The binder covers a patch of glycine cleavage system H protein where strands, loops and helices present acidic side chains, exposed backbone and a few nonpolar groups. All structures and binding effects described here are computed, not measured.

Target sequence: MVNVPEGLRYTKTHEWVNVEDGVATMGATDYAQSELGDITYIELPEPGTEVTQTEPMGVIESVKAASDVYAAVSGEVTEINQDVVDAPETVNSSPYDAWFVRIRMSNPEELDNLMNAEDYETYVAEQEGGH

Starting minibinder: PPDFLLTESEIVAIVIGFRAELRGIFAAAAPSLGKREQRDLKKFLQRIMLAKLRELRPHYIPEEEYDRVRGRDRDRDRDRQ

In silico complex, binder last:
């Protein structure tokens, strides 16, 4: 069962975003981790890195696949979650607690490009091709 | 073709052990390094970790497919007899 919390924003590449005081905290969705399987490696940009919405900024690898992590918003990375880099399996067990980076947003209007939970649920259902 | 196959759980176990080994290397070296040198060592060790994963991935087979291949081959032989 795929969990899609309300109150978050979502990307087409399966990142979630929580915004507080101009800072975006982001990670991978429950759907993303379920499709990847056991996650074994995560690489994230260093603090101070400038990122651009929709461009790759990191790597997430599982036993069966490798995928890029895409920046959900443009801005400066201010913090990374080293605990997730050190224990990538936490993304599988607690995707919405296993945040990747915090970004000081340079263009808050970019949030209008992201999906709410209802739209993301519909999007995911279409990706699975109906039952 | 690879000489052997590994399940997801087997690869995860190898990766966990290898990551612990690399952390031990960092812990041993870090006290004699400055902050920049520690960062560079972490990046180097991360690249080694990634290379290990990519070495292992060609050997991966899903557990269900591994069991089905063995069972299917045996069933197929019986059906042909």
């Amino acid at each position: 069962m795929v969990n899609v919390p309300e109150g978050l924003r979502y990307t087409k590449t399966h990142e979630w975003v929580n915004v507080e005081d101009g800072v975006a905290t982001m990670g991978a969705t429950d759907y993303a981790q379920s499709e990847l399987g056991d996650i074994t490696y995560i690489e994230l940009p260093e603090p101070g890195t400038e990122v651009t919405q929709t461009e790759p900024m990191g790597v997430i690898e599982s036993v069966k696949a490798a995928s890029d992590v895409y920046a959900a918003v443009s801005g400066e990375v201010t913090e990374i979650n080293q605990d997730v880099v050190d224990a990538p399996e936490t993304v599988n067990s607690s995707p919405y607690d296993a945040w990747f980076v915090r970004i000081r947003m340079s263009n808050p209007e970019e949030l209008d490009n992201l999906m709410n939970a209802e739209d993301y649920e519909t999007y995911v259902a279409e990706q699975e091709g109906g039952h | 073709p690879p000489d052997f196959l590994l399940t997801e759980s087997e690869i995860v176990a190898i990766v966990i052990g290898f990551r612990a080994e690399l952390r031990g290397i960092f812990a041993a070296a870090a006290p004699s390094l400055g902050k920049r040198e520690q960062r560079d060592l972490k990046k180097f060790l991360q690249r080694i970790m990634l290379a290990k994963l990519r070495e292992l991935r060609p050997h991966y087979i899903p557990e269900e497919e591994y069991d089905r291949v063995r069972g299917r081959d045996r069933d197929r032989d019986r059906d042909r007899q």

The binder meets this surface with two helices and a loop. Each mutant is made from the running best, initially the starting design, and compared with it. Mutated positions always belong to the binder.

A30S leaves predicted affinity essentially unchanged. Neither alanine nor serine at this helix 1 position keeps hold of the target, and the starting design stays.

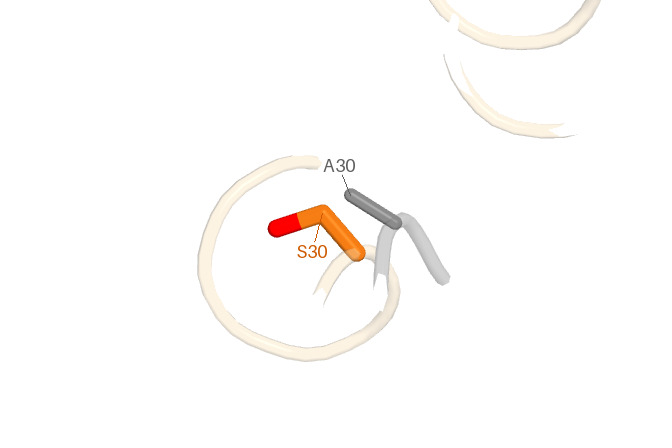
A30S, with the old side chain gray and the new one orange; target residues, blue in close-ups, are too distant to appear. The close-ups each come from a single predicted structure, whose polar contacts are dashed; the description keeps to bonds found in a majority of the models.

Together, R23L and K42R are predicted to boost binding greatly. On helix 1, L23 rests against target D86, whose backbone R23 had hydrogen-bonded. On helix 2, K42 had no lasting partner, whereas R42 lies against target Q82 and forms a salt bridge with D86. Arginine's longer reach may suit this acid, although neither mutation is tested alone. Both are carried forward.

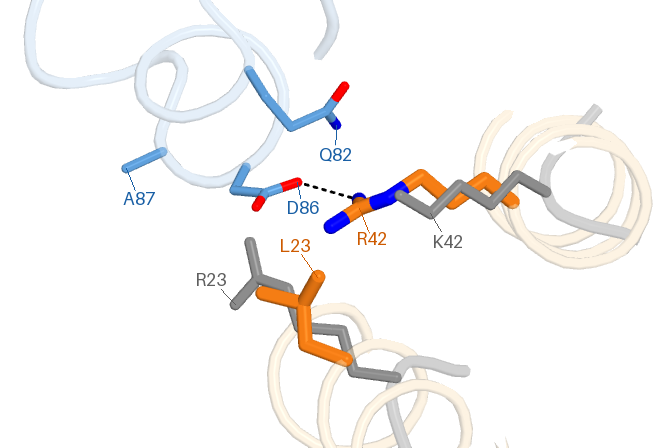
R23L and K42R beside target Q82, D86 and A87.

With M49V and R57K in helix 2, predicted affinity decreases sharply. M49 only grazes target Y41, but R57 pairs with target E61 and hydrogen-bonds to the S62 backbone. The mutant cannot be placed reliably on the target. Lysine may keep the charge without reproducing arginine's bonding geometry.

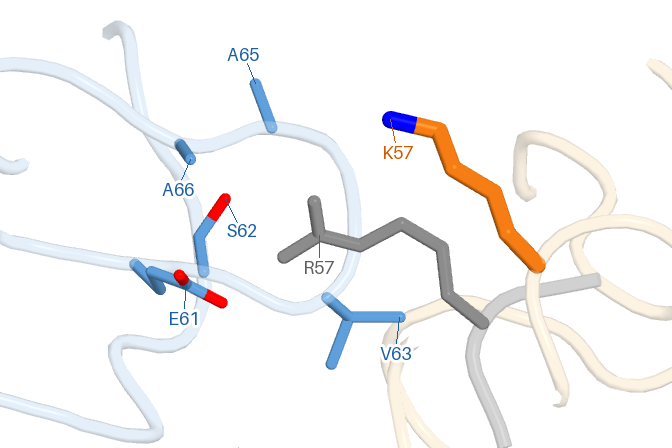
R57K overlaid on the earlier pose, near target E61, S62 and V63.

The pair R19F and L50K is computed to be highly unfavorable. R19, on helix 1, bonds to the target's T40 backbone, touches D86 and P88, and pairs with E89; L50, on helix 2, covers target Y41. No dependable arrangement emerges for the mutant. Phenylalanine cannot supply those polar bonds, though L50K may also contribute.

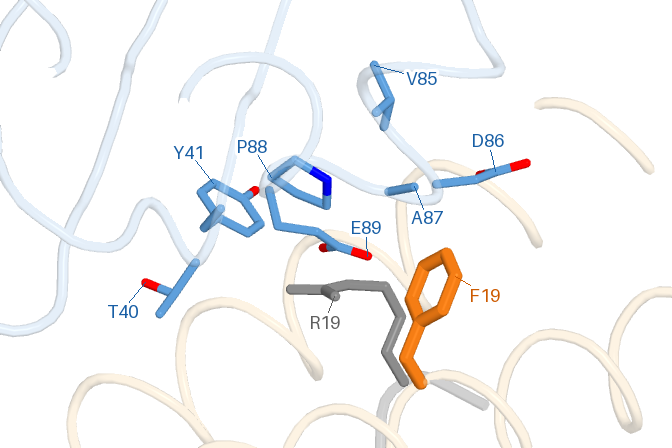
R19F overlaid on the earlier pose, near target T40, D86, P88 and E89.

A mutant carrying K43Y and Y60W is predicted to bind far worse. K43 in helix 2 forms a salt bridge with target E46, and Y60 in the loop lies over target V63 and K64. Lost charge or added bulk could be responsible, but the new contacts are uncertain.

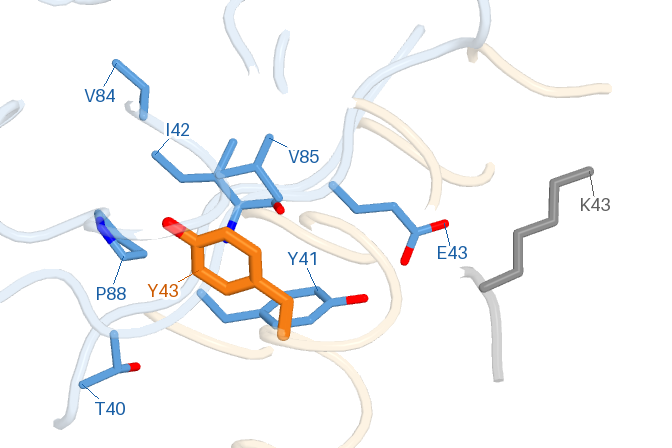
K43Y overlaid on the earlier pose, near target Y41, I42 and E43.

V15I with L50R makes little difference to predicted binding. Isoleucine on helix 1 meets target T40 as valine did, while R50 stays against target Y41 and adds a salt bridge to E43. An extra ion pair need not bring a net gain, and neither mutation is kept.

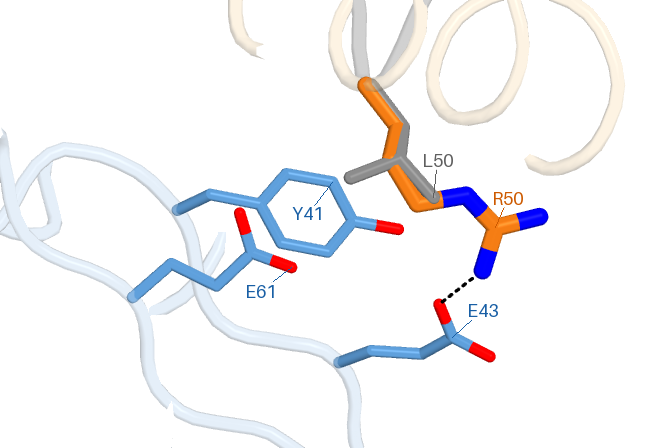
L50R with target Y41, E43 and E61.

Combining V12H and R39H is predicted to impair binding. H12 on helix 1 still touches target D38, and H39 on helix 2 hydrogen-bonds to target E46, which R39 only brushed. These contacts do not explain the decline.

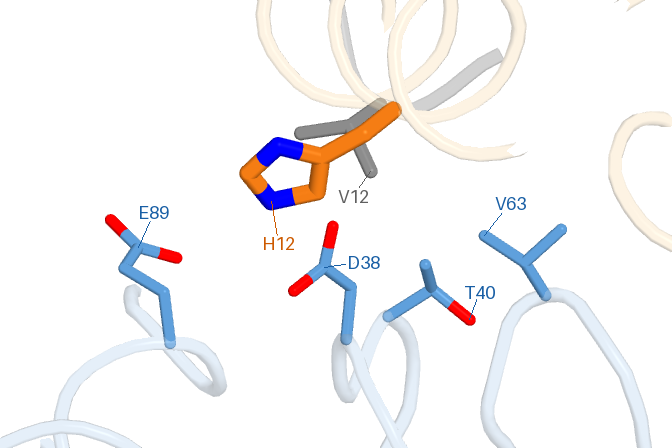
V12H among target D38, T40, V63 and E89.

Predicted affinity increases with R54K. The helix 2 arginine formed a salt bridge with target E61, yet the lysine has no persistent contact, and binder L53 also loses touch with target T40. The contacts offer no clear reason for the gain. This mutant becomes the running best.

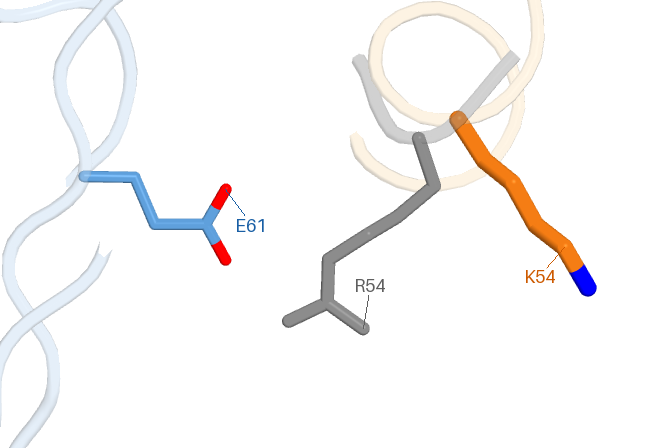
R54K near target E61.

E8R and L50W together are predicted to diminish binding severely. On helix 1, R8 replaces a like-charge encounter with target D38 by a salt bridge, but loses the hydrogen bond to its backbone. W50 spans target Y41 and E61. The lost bond or the bulky indole may outweigh the improved charge pairing.

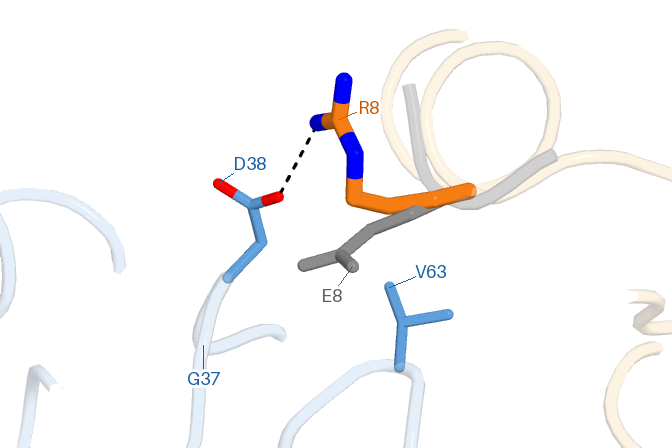
E8R beside target G37, D38 and V63.

V15M is computed to be about neutral. Methionine keeps the contact with target T40. Elsewhere, binder K43 settles against target E46, and binder M49 gains contact with target Y41 as binder L53 loses it. The running best is unchanged.

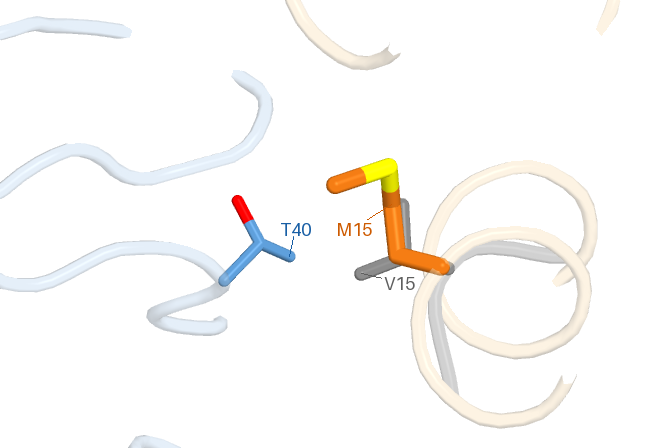
V15M next to target T40.

For L23K with L50R, predicted affinity decreases steeply. K23 scarcely reaches target D86, where leucine sat closely, while R50 touches target Y41 and pairs with E61. Because L50R was tolerated alongside V15I, suspicion falls on L23K, although the two backgrounds differ.

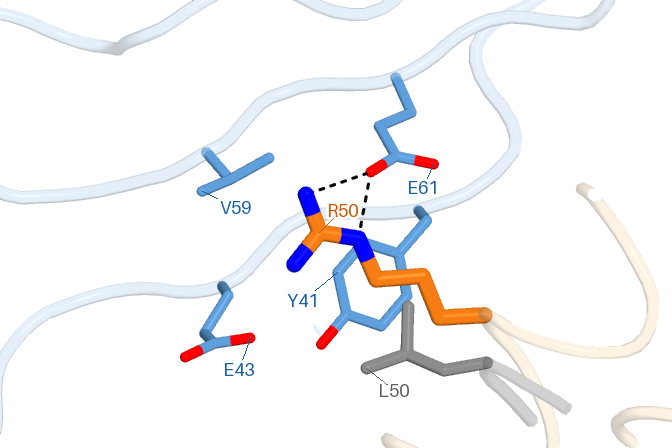
L50R among target Y41, E43, V59 and E61.

R57V is predicted to impair binding greatly. A short, uncharged valine cannot maintain the salt bridge to target E61, and the complex has no reliable model. Taken with the mutant containing R57K, this suggests a preference for arginine itself.

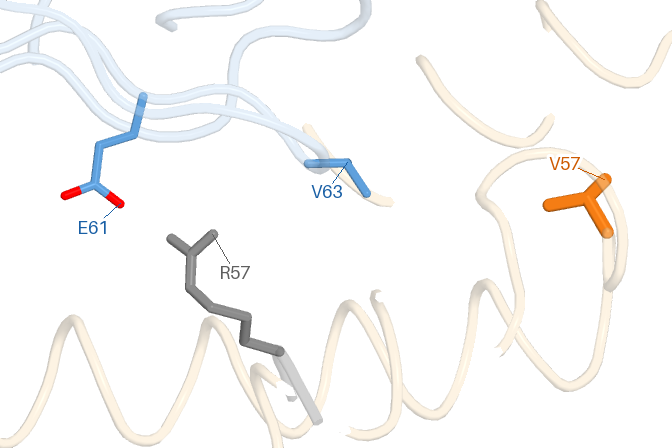
R57V overlaid on the earlier pose, near target E61 and V63.

The helix 2 mutation L53F is computed to be strongly unfavorable. Leucine leans on target Y41, whereas phenylalanine meets target T40, E61, S62 and V63. Wider contact does not account for the loss; the rigid ring may fit this space poorly.

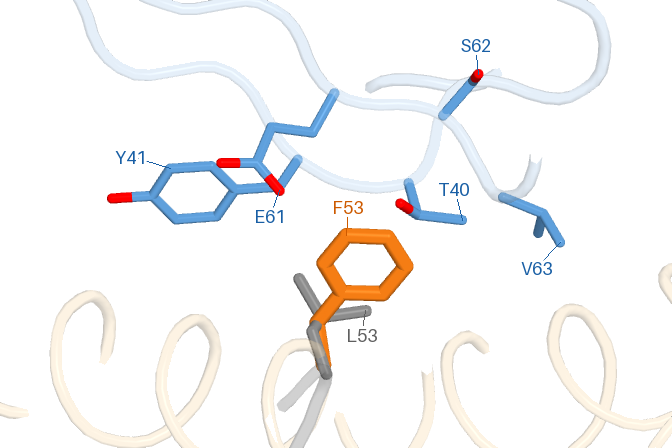
L53F among target T40, Y41, E61, S62 and V63.

With R42N and L53S, the design is predicted to bind much worse. Its position on the target becomes uncertain. Asparagine lacks the charge that paired with target D86, and serine offers little nonpolar surface to target Y41, so either mutation could be costly.

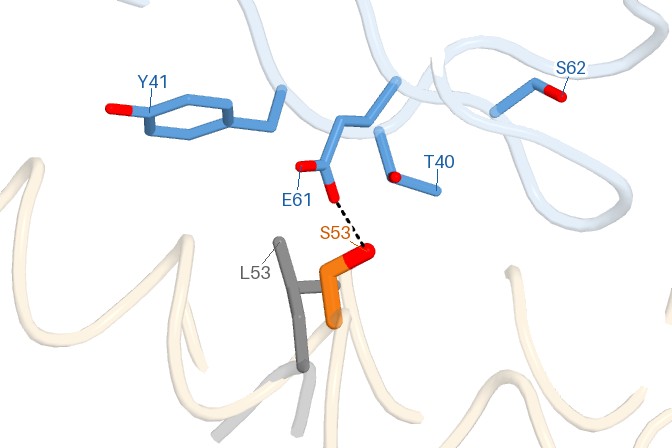
L53S near target T40, Y41, E61 and S62.

R19W plus Y60F is predicted to diminish binding sharply. Tryptophan replaces the arginine bonded to the target's T40 backbone, and the ring over target V63 and K64 loses its hydroxyl. The first is the larger chemical change, but no trustworthy structure shows which matters.

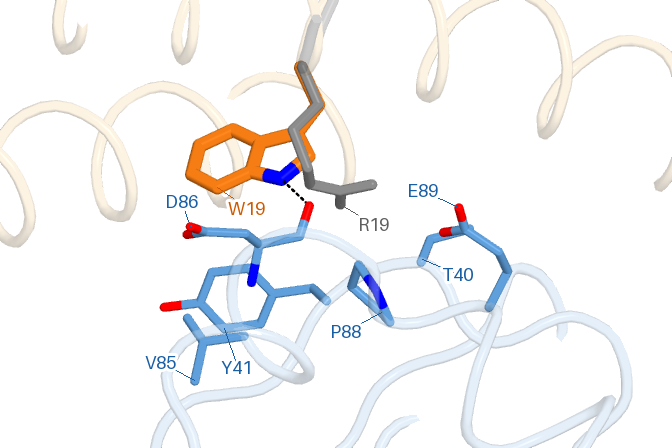
R19W overlaid on the earlier pose, near target T40, D86, P88 and E89.

R19K and Q46L bring a large decrease in predicted affinity. Q46 on helix 2 had rested on target Y41, and the mutant's contacts cannot be assigned with confidence. Every replacement of R19 tried, even lysine, accompanies a large loss. This points to a role for its guanidinium group near target T40, though each mutant carries a second mutation.

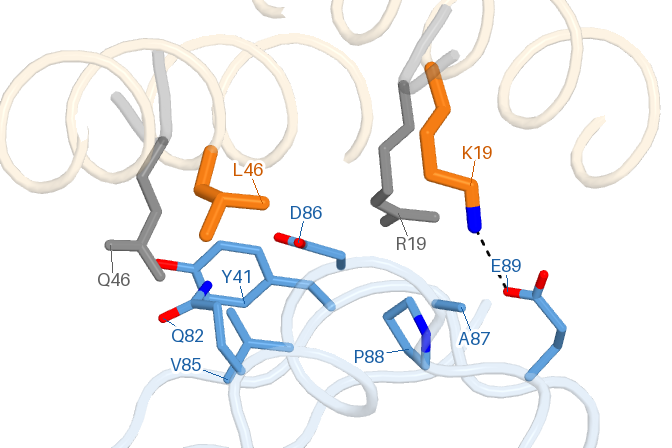
R19K and Q46L near target Y41, D86, P88 and E89.

V12T with V15M is predicted to improve binding. Threonine, similar to valine in shape, stays against target D38 and adds a hydrogen bond to it. M15 remains on target T40, while binder L50 gains target E61 and binder L53 leaves target Y41. Since V15M alone was neutral, the hydroxyl plausibly supplies the gain, perhaps with help from methionine. Both mutations enter the running best.

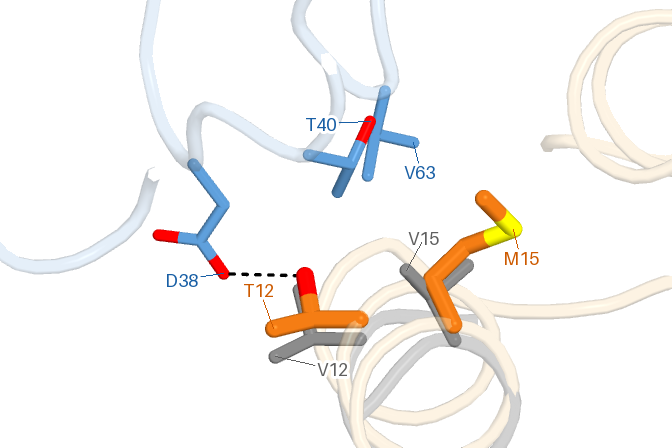
V12T and V15M with target D38, T40 and V63.

E8Y is computed to be very unfavorable. Glutamate had touched target D38 and V63 and bonded to the D38 backbone; with tyrosine, no convincing placement is found. As in the mutant containing E8R, those contacts seem to be worth more than relief from charge repulsion.

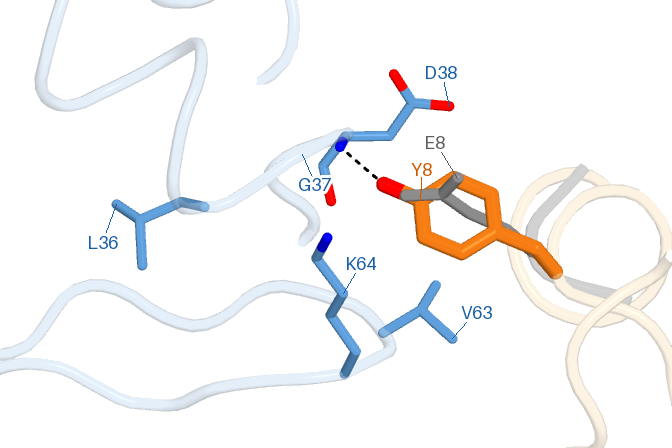
E8Y near target G37, D38, V63 and K64.

The best design overall carries V12T, V15M, R23L, K42R and R54K, and is predicted to bind far better than the start.

Final sequence: PPDFLLTESEITAIMIGFRAELLGIFAAAAPSLGKREQRDLRKFLQRIMLAKLKELRPHYIPEEEYDRVRGRDRDRDRDRQ

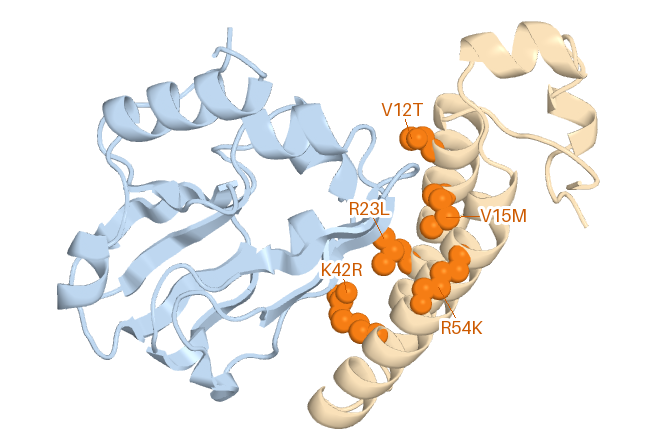
The final complex, with the target pale blue, the binder pale orange and side chains that differ from the start as orange spheres.

Against this target, the predictions favor arginines that combine a salt bridge with further contacts: R19 at target E89 and the T40 and D86 backbone, R42 at target D86 and Q82, and R57 at target E61 and the adjoining backbone. They also favor glutamate at binder position 8 and a small hydroxyl-bearing residue at 12, both beside target D38, along with leucine at 23 and lysine over arginine at 54. Binder K43 pairs with target E46, while I11, M15, M49, L50 and Y60 provide nonpolar cover around target T40, Y41 and V63.

The predictions argue against replacing E8, R19 or R57, and for keeping leucine at 53 over a large ring or, less certainly, a small polar group. They give no support to adding positive charge simply because the surface is acidic: several mutants gain a salt bridge without any gain in predicted affinity.